# Minibinder variants against Roseburia Sfp

The target is the 4'-phosphopantetheinyl transferase Sfp from Roseburia.

Target sequence: MDKQKKLRVFYSDISALRDRSDQPQLWEFLCYARQQKIKQCKNEDDRLRAFGAGLLLEYGLRQYGYTQTIPVGSSAAAELEQTGQTRSLQQVRFVYGENGKPYLGTGQGERLPLMFNLSHSGMYVAAAFGTEDIGVDVELMRTGKQKIAQRFFAEDERKYLEKCWTDEAFTGIWTRKEAYIKAVGTGIAMSLDSFSTMEEQVGEYYLKTWNVKRDVWLSVCRKGSVIERCLPEKIALEQVFL

Starting minibinder: MRIRQTLGEKDAILLFRVREIFGGNVKVENDLVDVSLSSEDDVDELIDIFDVSEYDGDYEVEIDV

Here is the predicted structure of the unmutated complex.
């Protein structure tokens, strides 16, 4: 009951992973596709973000009884089985439909009703999970982006900022707009000035925003119902898998 | 001024936003995006778009002298 209804939002400061990204046991919690993505990153910070996002994805999936990894003969898999934590986990994978969009499916290809979205900014990663269309965005505070607001924001968002500009207010609105676009899933077809995030509701979608650290904003957007009693959960990725 | 950028397959949202600002001054050939800029303010704005998008792709700047 609880896991089927509950929107959950996770985030992590991945800076602590910098000295641990080459540990073999952590790589076992990443699916093959994620490992290949990490190997293709050109700089260390991008590799760390992809690594951290992959770990947070696996952590979040496990909170719903799923895993993308069942490493045969791995020390991490053996340890989890010994503790009983993997006994109820169902293996899932990304399955691609005719349009190339990924969804979670069983090994037999049957679609699962869990939706998710990932985001990263600086040394922060975020993930959101639920049963409806969902988008998440985490952002380090930006400074001096008045021209971006003038070009991309809806009229009432611009008017709000014109009364008293703060970089905090800009960053909050930016994360809400990004989370909405991700939740709707239309991608490049949607102009940011075509909708306003000054209200909690945009069409069938609902937004919530947190300032999770002095210079870090996190927004989630989901279809269907008001987001109540949802607090973002900070995950120490360097600890939860070791 | 011209800024030439190579965009990866997943940078479609970034390209859409650049086109919203610079319109007909944006040419796309293969994986290369040429943006014709008319002022230093335009350069600064393009850099701001890259910053808020956290763009991590490769790009080249070609300046007509």
């Amino acid at each position: 009951m609880d896991k089927q209804k509950k929107l959950r939002v996770f985030y992590s400061d991945i800076s602590a992973l910098r000295d641990r990204s080459d540990q073999p046991q952590l790589w076992e919690f990443l699916c093959y596709a994620r490992q290949q993505k990490i190997k293709q990153c050109k700089n260390e910070d991008d590799r760390l973000r992809a690594f951290g996002a992959g770990l947070l994805l696996e952590y979040g999936l496990r909170q719903y009884g799923y895993t993308q990894t069942i490493p045969v003969g791995s020390s991490a898999a053996a340890e989890l089985e010994q503790t009983g934590q993997t006994r109820s986990l169902q293996q899932v994978r990304f399955v691609y439909g005719e349009n190339g969009k990924p969804y979670l499916g069983t090994g037999q290809g049957e679609r699962l009703p869990l939706m998710f979205n990932l985001s990263h900014s600086g040394m922060y990663v975020a993930a959101a999970f639920g049963t409806e269309d969902i988008g998440v965005d985490v952002e380090l505070m930006r400074t001096g982006k008045q021209k971006i607001a003038q070009r991309f924001f809806a009229e009432d968002e611009r008017k709000y900022l014109e009364k008293c500009w703060t970089d905090e207010a800009f960053t909050g609105i930016w994360t809400r707009k990004e989370a909405y676009i991700k939740a709707v899933g239309t991608g490049i077809a949607m102009s940011l000035d075509s909708f306003s995030t000054m209200e909690e509701q945009v069409g069938e979608y609902y937004l919530k925003t947190w300032n999770v650290k002095r210079d870090v904003w996190l927004s989630v957007c989901r279809k269907g119902s008001v987001i109540e009693r949802c607090l973002p959960e900070k995950i120490a990725l360097e600890q939860v898998f070791l | 001024m011209r800024i030439r950028q190579t965009l990866g397959e997943k940078d479609a949202i970034l390209l859409f936003r650049v086109r919203e600002i610079f319109g007909g001054n944006v040419k796309v050939e293969n994986d290369l995006v040429d943006v014709s800029l008319s002022s230093e303010d335009d350069v600064d704005e393009l850099i701001d778009i890259f910053d808020v998008s956290e763009y991590d792709g490769d790009y080249e700047v070609e300046i007509d002298v």

All structures and outcomes here are computed predictions, and none has been tested experimentally.

## I49L

The first mutation replaces I49 in helix 2 of the starting binder, which has no reliable pose from which to read contacts. The design comes out ahead in the prediction and becomes the working design. L49 packs against target I148 and F152, suggesting that leucine fits this hydrophobic patch better than the β-branched isoleucine.

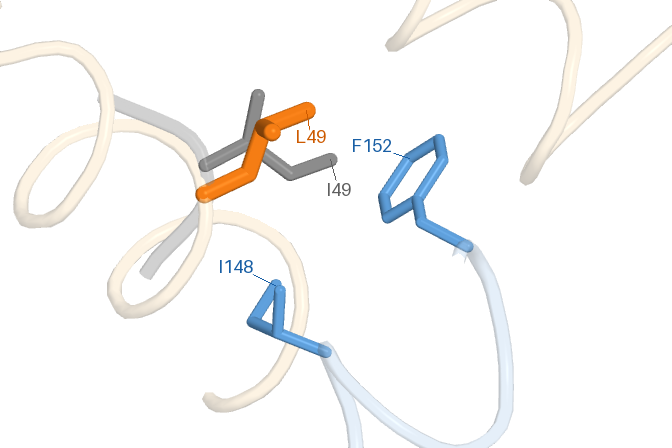
I49L beside target I148 and F152, with the old side chain gray, the new one orange and target residues blue. The close-ups each come from a single predicted structure, whose polar contacts are dashed; the text counts only contacts that most of the models share.

## E20Q + V52I

In helix 1, E20 rests on target F152 and hydrogen-bonds to S191; in helix 2, V52 contacts target K145, F170 and W174. Predicted binding is far weaker, and the binder cannot be placed reliably. The lost charge or crowding by isoleucine could be responsible.

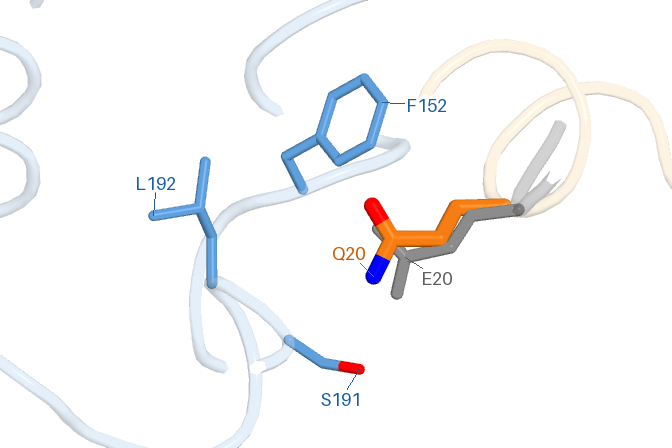
E20Q laid onto the working design's pose, near target F152, S191 and L192.

## D41N + E54Q

D41 in helix 2 forms a salt bridge with target K147. The binder's loop residue E54 pairs with target R142 and hydrogen-bonds to S121, close to the like-charged E139. The design is far inferior by the score. No dependable pose remains, perhaps because the neutral amides give up both salt bridges.

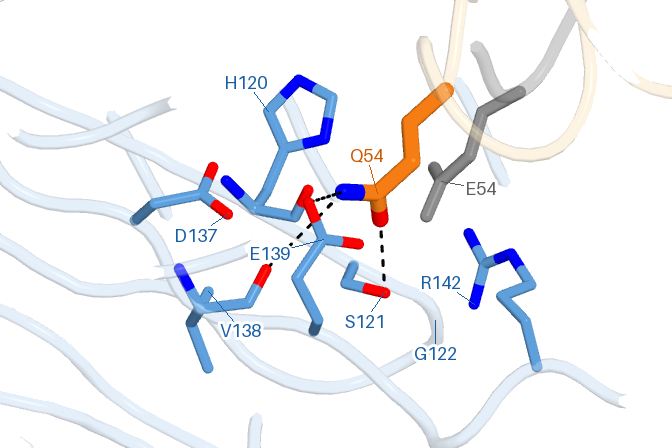
E54Q near target S121, E139 and R142.

## E20A + V52A

Alanine replaces both E20, which meets target F152 and S191, and V52, which meets target K145, F170 and W174. This design falls far behind in the prediction. Its placement is uncertain, plausibly because truncation removes a hydrogen bond and hydrophobic packing together.

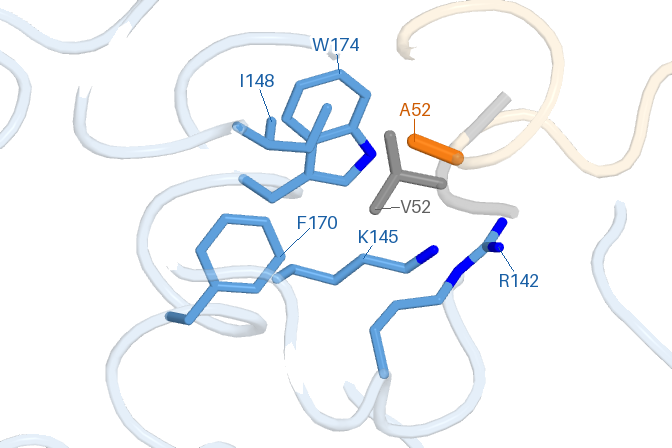
V52A among target K145, I148, F170 and W174.

## D48W + L49I

D48 in helix 2 forms a salt bridge with target K145 and touches I148, while L49 covers target I148 and F152. Predicted binding is much weaker, with no settled pose. Restoring the starting isoleucine may be enough to explain this, although tryptophan also replaces a complementary charge with bulk.

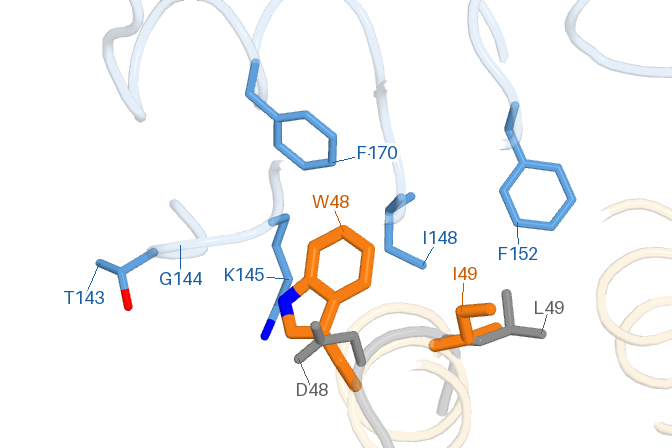
D48W + L49I overlaid on the working design's pose, near target K145, I148 and F152.

## F16Y + E54D

F16 in helix 1 lies against target loop residues A189 and M190, and E54 engages target S121 and R142. The pair is inferior by the score.

The pose shifts: Y16 moves to target I188, while D54 keeps both partners and hydrogen-bonds to the target G122 backbone. Binder D56 gains a salt bridge with target R49, but D41, D48 and L49 lose contacts with target K147, K145 and I148, respectively. This loosening of helix 2 may outweigh the gains.

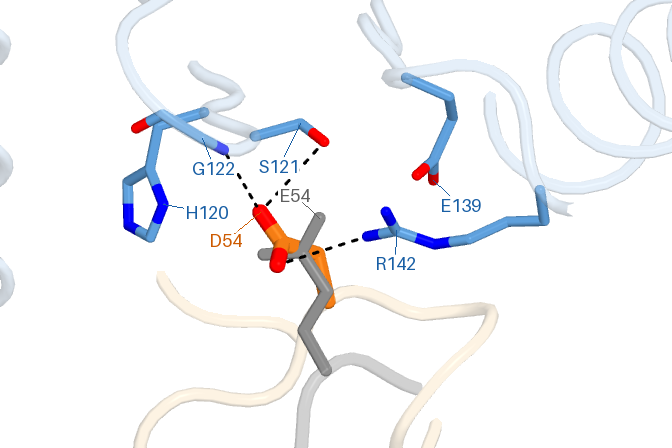
E54D beside target S121, G122 and R142.

## D48Y + E54H

Aromatic side chains replace D48 and E54, the salt-bridge partners of target K145 and R142. The prediction puts this design far behind and gives no trustworthy pose. The rings probably complement this basic stretch less well than the acids do.

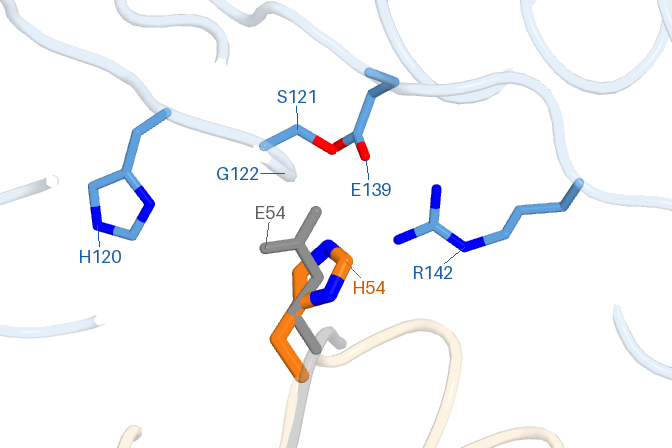
E54H superimposed on the working design's pose, near target S121, E139 and R142.

## R17K + E54Y

R17 in helix 1 lies along target F152 and L192 and pairs with E178, while E54 contacts target S121 and R142. Predicted binding is far weaker, and the pose is unresolved. Lysine may lack arginine's reach, or tyrosine may be too large for its site.

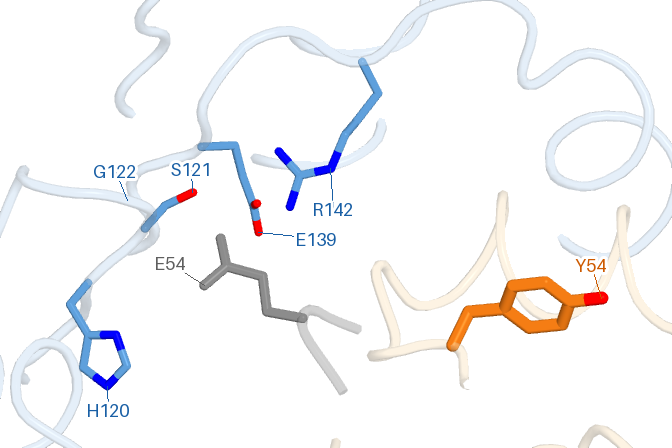
E54Y laid onto the working design's pose, near target H120, S121 and R142.

## E54Q

This mutation neutralizes E54, which sits near both an attracting target charge, R142, and a repelling one, E139. The design comes out behind in the prediction, so the working design still carries only I49L.

Q54 hydrogen-bonds to target S121 and E139, binder A12 and F16 reach target I188, and V52 gains a backbone hydrogen bond with target W174. These gains apparently do not repay the lost salt bridge. The larger drop with D41N + E54Q suggests that D41N does harm of its own there.

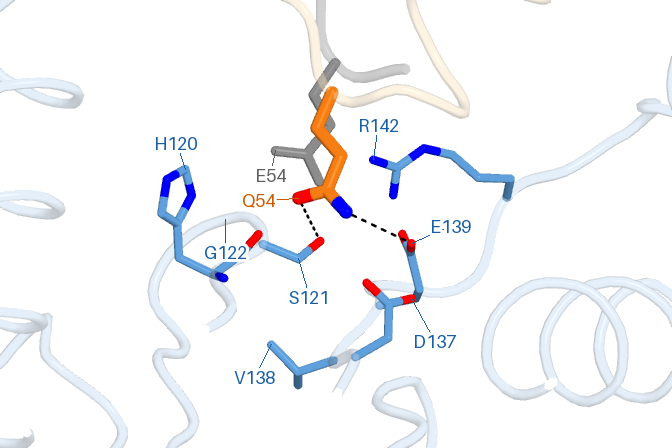
E54Q with target S121, E139 and R142.

## I13Y + L49I

I13 in helix 1 only grazes target I188, whereas L49 sits against target I148 and F152. By the score, the design is far inferior. Like the other sequences carrying I49, it has no reliable pose, which points to that residue without clearing Y13.

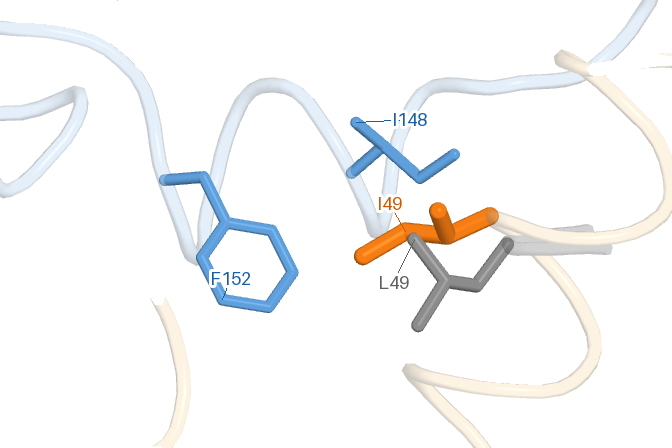
L49I beside target I148 and F152.

## I21A + E54Q

I21 in helix 1 contacts target R151 and F152, and E54 contacts target S121 and R142. Predicted binding is stronger, and both mutations enter the working design.

A21 keeps only target R151, while Q54 rests on target S121 and hydrogen-bonds to the H120 backbone. Binder I13 and F16 settle onto target I188, E45 reaches target K147, and E20 leaves target F152. Since E54Q alone is unfavorable, I21A appears to supply the benefit in this pairing, perhaps by letting the helices seat more closely.

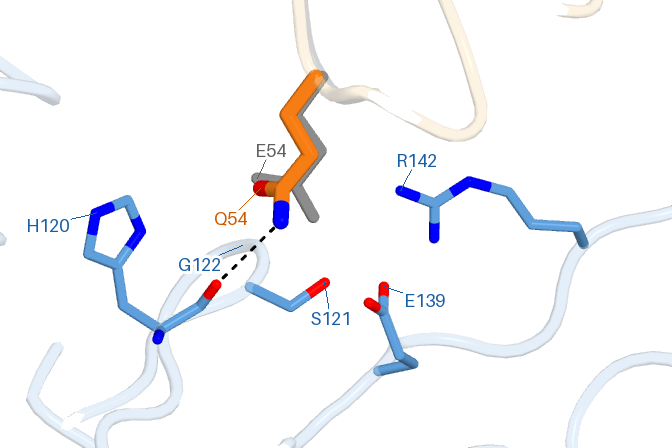
E54Q beside target H120, S121 and R142.

## Q5F + D56S

Q5 in strand 1 has no persistent target contact, and the binder's loop residue D56 lies near the like-charged target D46. The design comes out far ahead in the prediction and becomes the working design.

F5 also lacks a steady partner, and S56 just brushes target D46. Binder D44 now contacts target K147, whose salt bridge with D41 is lost. Relief of repulsion is a plausible reason, but an indirect contribution from F5 cannot be excluded.

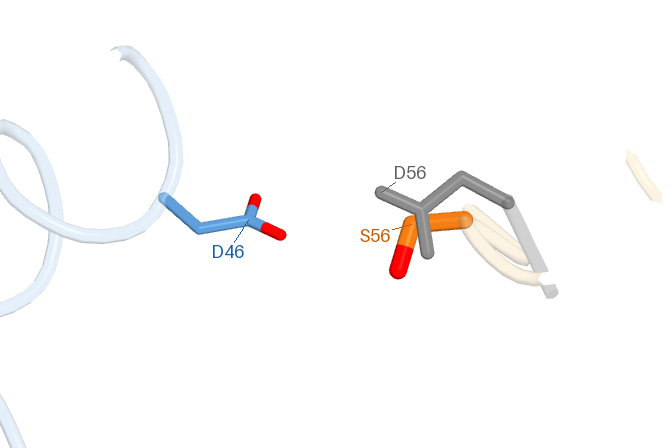
D56S next to target D46.

## I13V

Valine shortens I13, which now packs against target I188. Predicted binding is about the same, and the working design keeps I13. V13 makes only glancing contact with that residue, so the extra packing seems to matter little.

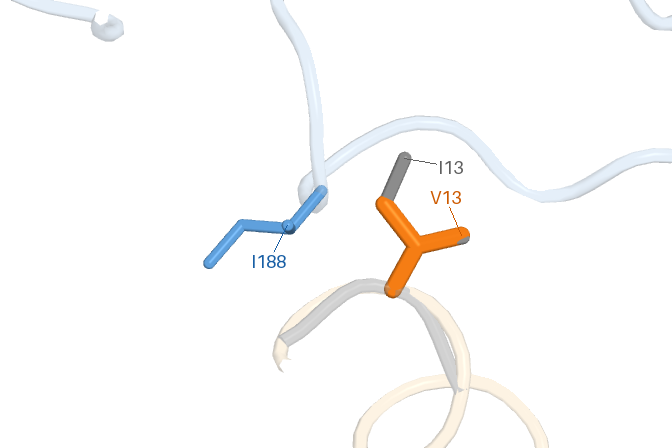
I13V next to target I188.

## F16A + D41E

F16 covers target A189 and M190, and D41 leans on target K147. The result is inferior by the score. A16 contacts target I188 instead, and E41 scarcely reaches target K147. Binder E20 regains target F152, but I13, D44 and E45 lose packing on target I188, K147 and R151, respectively. Losing the ring or disturbing helix 2 could each explain the decline.

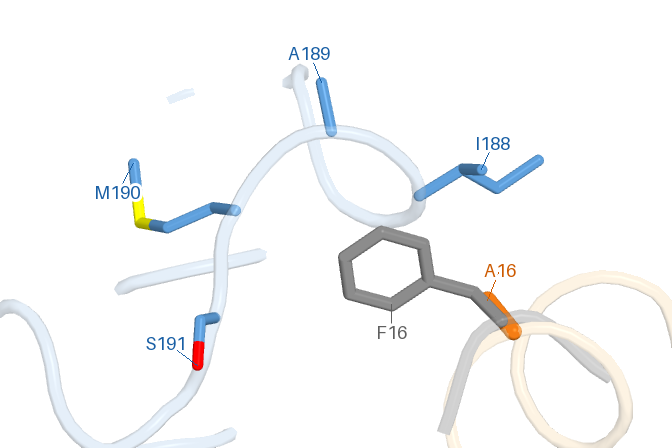
F16A beside target I188, A189 and M190.

## A21I + Q54E

The starting residues return in place of A21, which touches target R151, and Q54, which meets target H120 and S121. Predicted binding is much weaker.

I21 regains target F152, and E54 and D41 recover salt bridges with target R142 and K147. However, E54 again lies near target E139, and binder D44 and E45 lose packing on target K147 and R151. The seating of helix 2 may matter more than the recovered bridges.

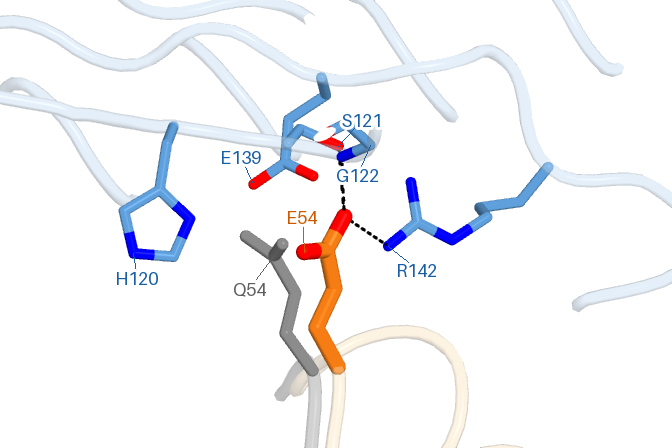
Q54E among target S121, G122, E139 and R142.

## I13Y + F16W

Larger side chains replace I13, on target I188, and F16, on target A189 and M190. The design comes out behind in the prediction.

Y13 contacts target I181, G187 and I188, W16 contacts target I188 and A189, and both hydrogen-bond to the target backbone. Binder R17 and E20 gain target W174 and F152, respectively. Yet position 16 leaves target M190, and D44 and E45 again lose packing, suggesting that bulk on helix 1 comes at the expense of helix 2.

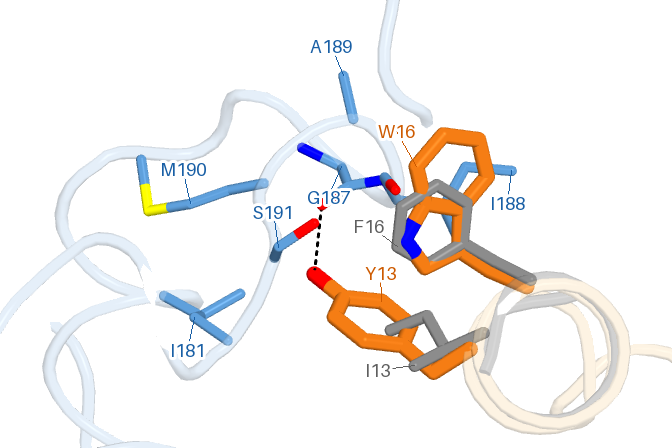
I13Y + F16W near target I181, G187, I188, A189 and M190.

## I49L + I21A + E54Q + Q5F + D56S

The best design overall carries these five mutations. It is far superior to the start by the score, and its interface is predicted with confidence.

Final sequence: MRIRFTLGEKDAILLFRVREAFGGNVKVENDLVDVSLSSEDDVDELIDLFDVSQYSGDYEVEIDV

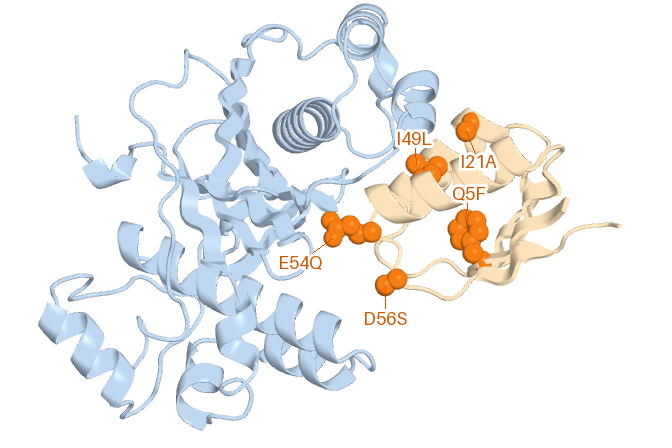
The final complex, with the target pale blue, the binder pale orange and side chains that differ from the start as orange spheres.

## What the predictions favor

The predictions favor a closely fitted hydrophobic center, with binder L49 on target I148 and F152, and V52 against target F170 and W174. Around it, acidic binder residues E45, D48 and D51 pair with target R151, K145 and R142, while D41 and D44 rest on target K147.

On helix 1, the preferred set is F16 on target A189 and M190, R17 paired with target E178, and E20 hydrogen-bonded to target S191. Isoleucine or valine serves at position 13. A small residue at 21 is favored together with glutamine at 54, as is a neutral residue at 56, tested only alongside F5.

The predictions argue against isoleucine at 49, aromatic residues at 48 or 54, and enlarging 13 and 16 together. Most of these preferences rest on paired mutations, so individual effects remain uncertain. Added local contacts tend not to help when helix 2 loses its packing in exchange.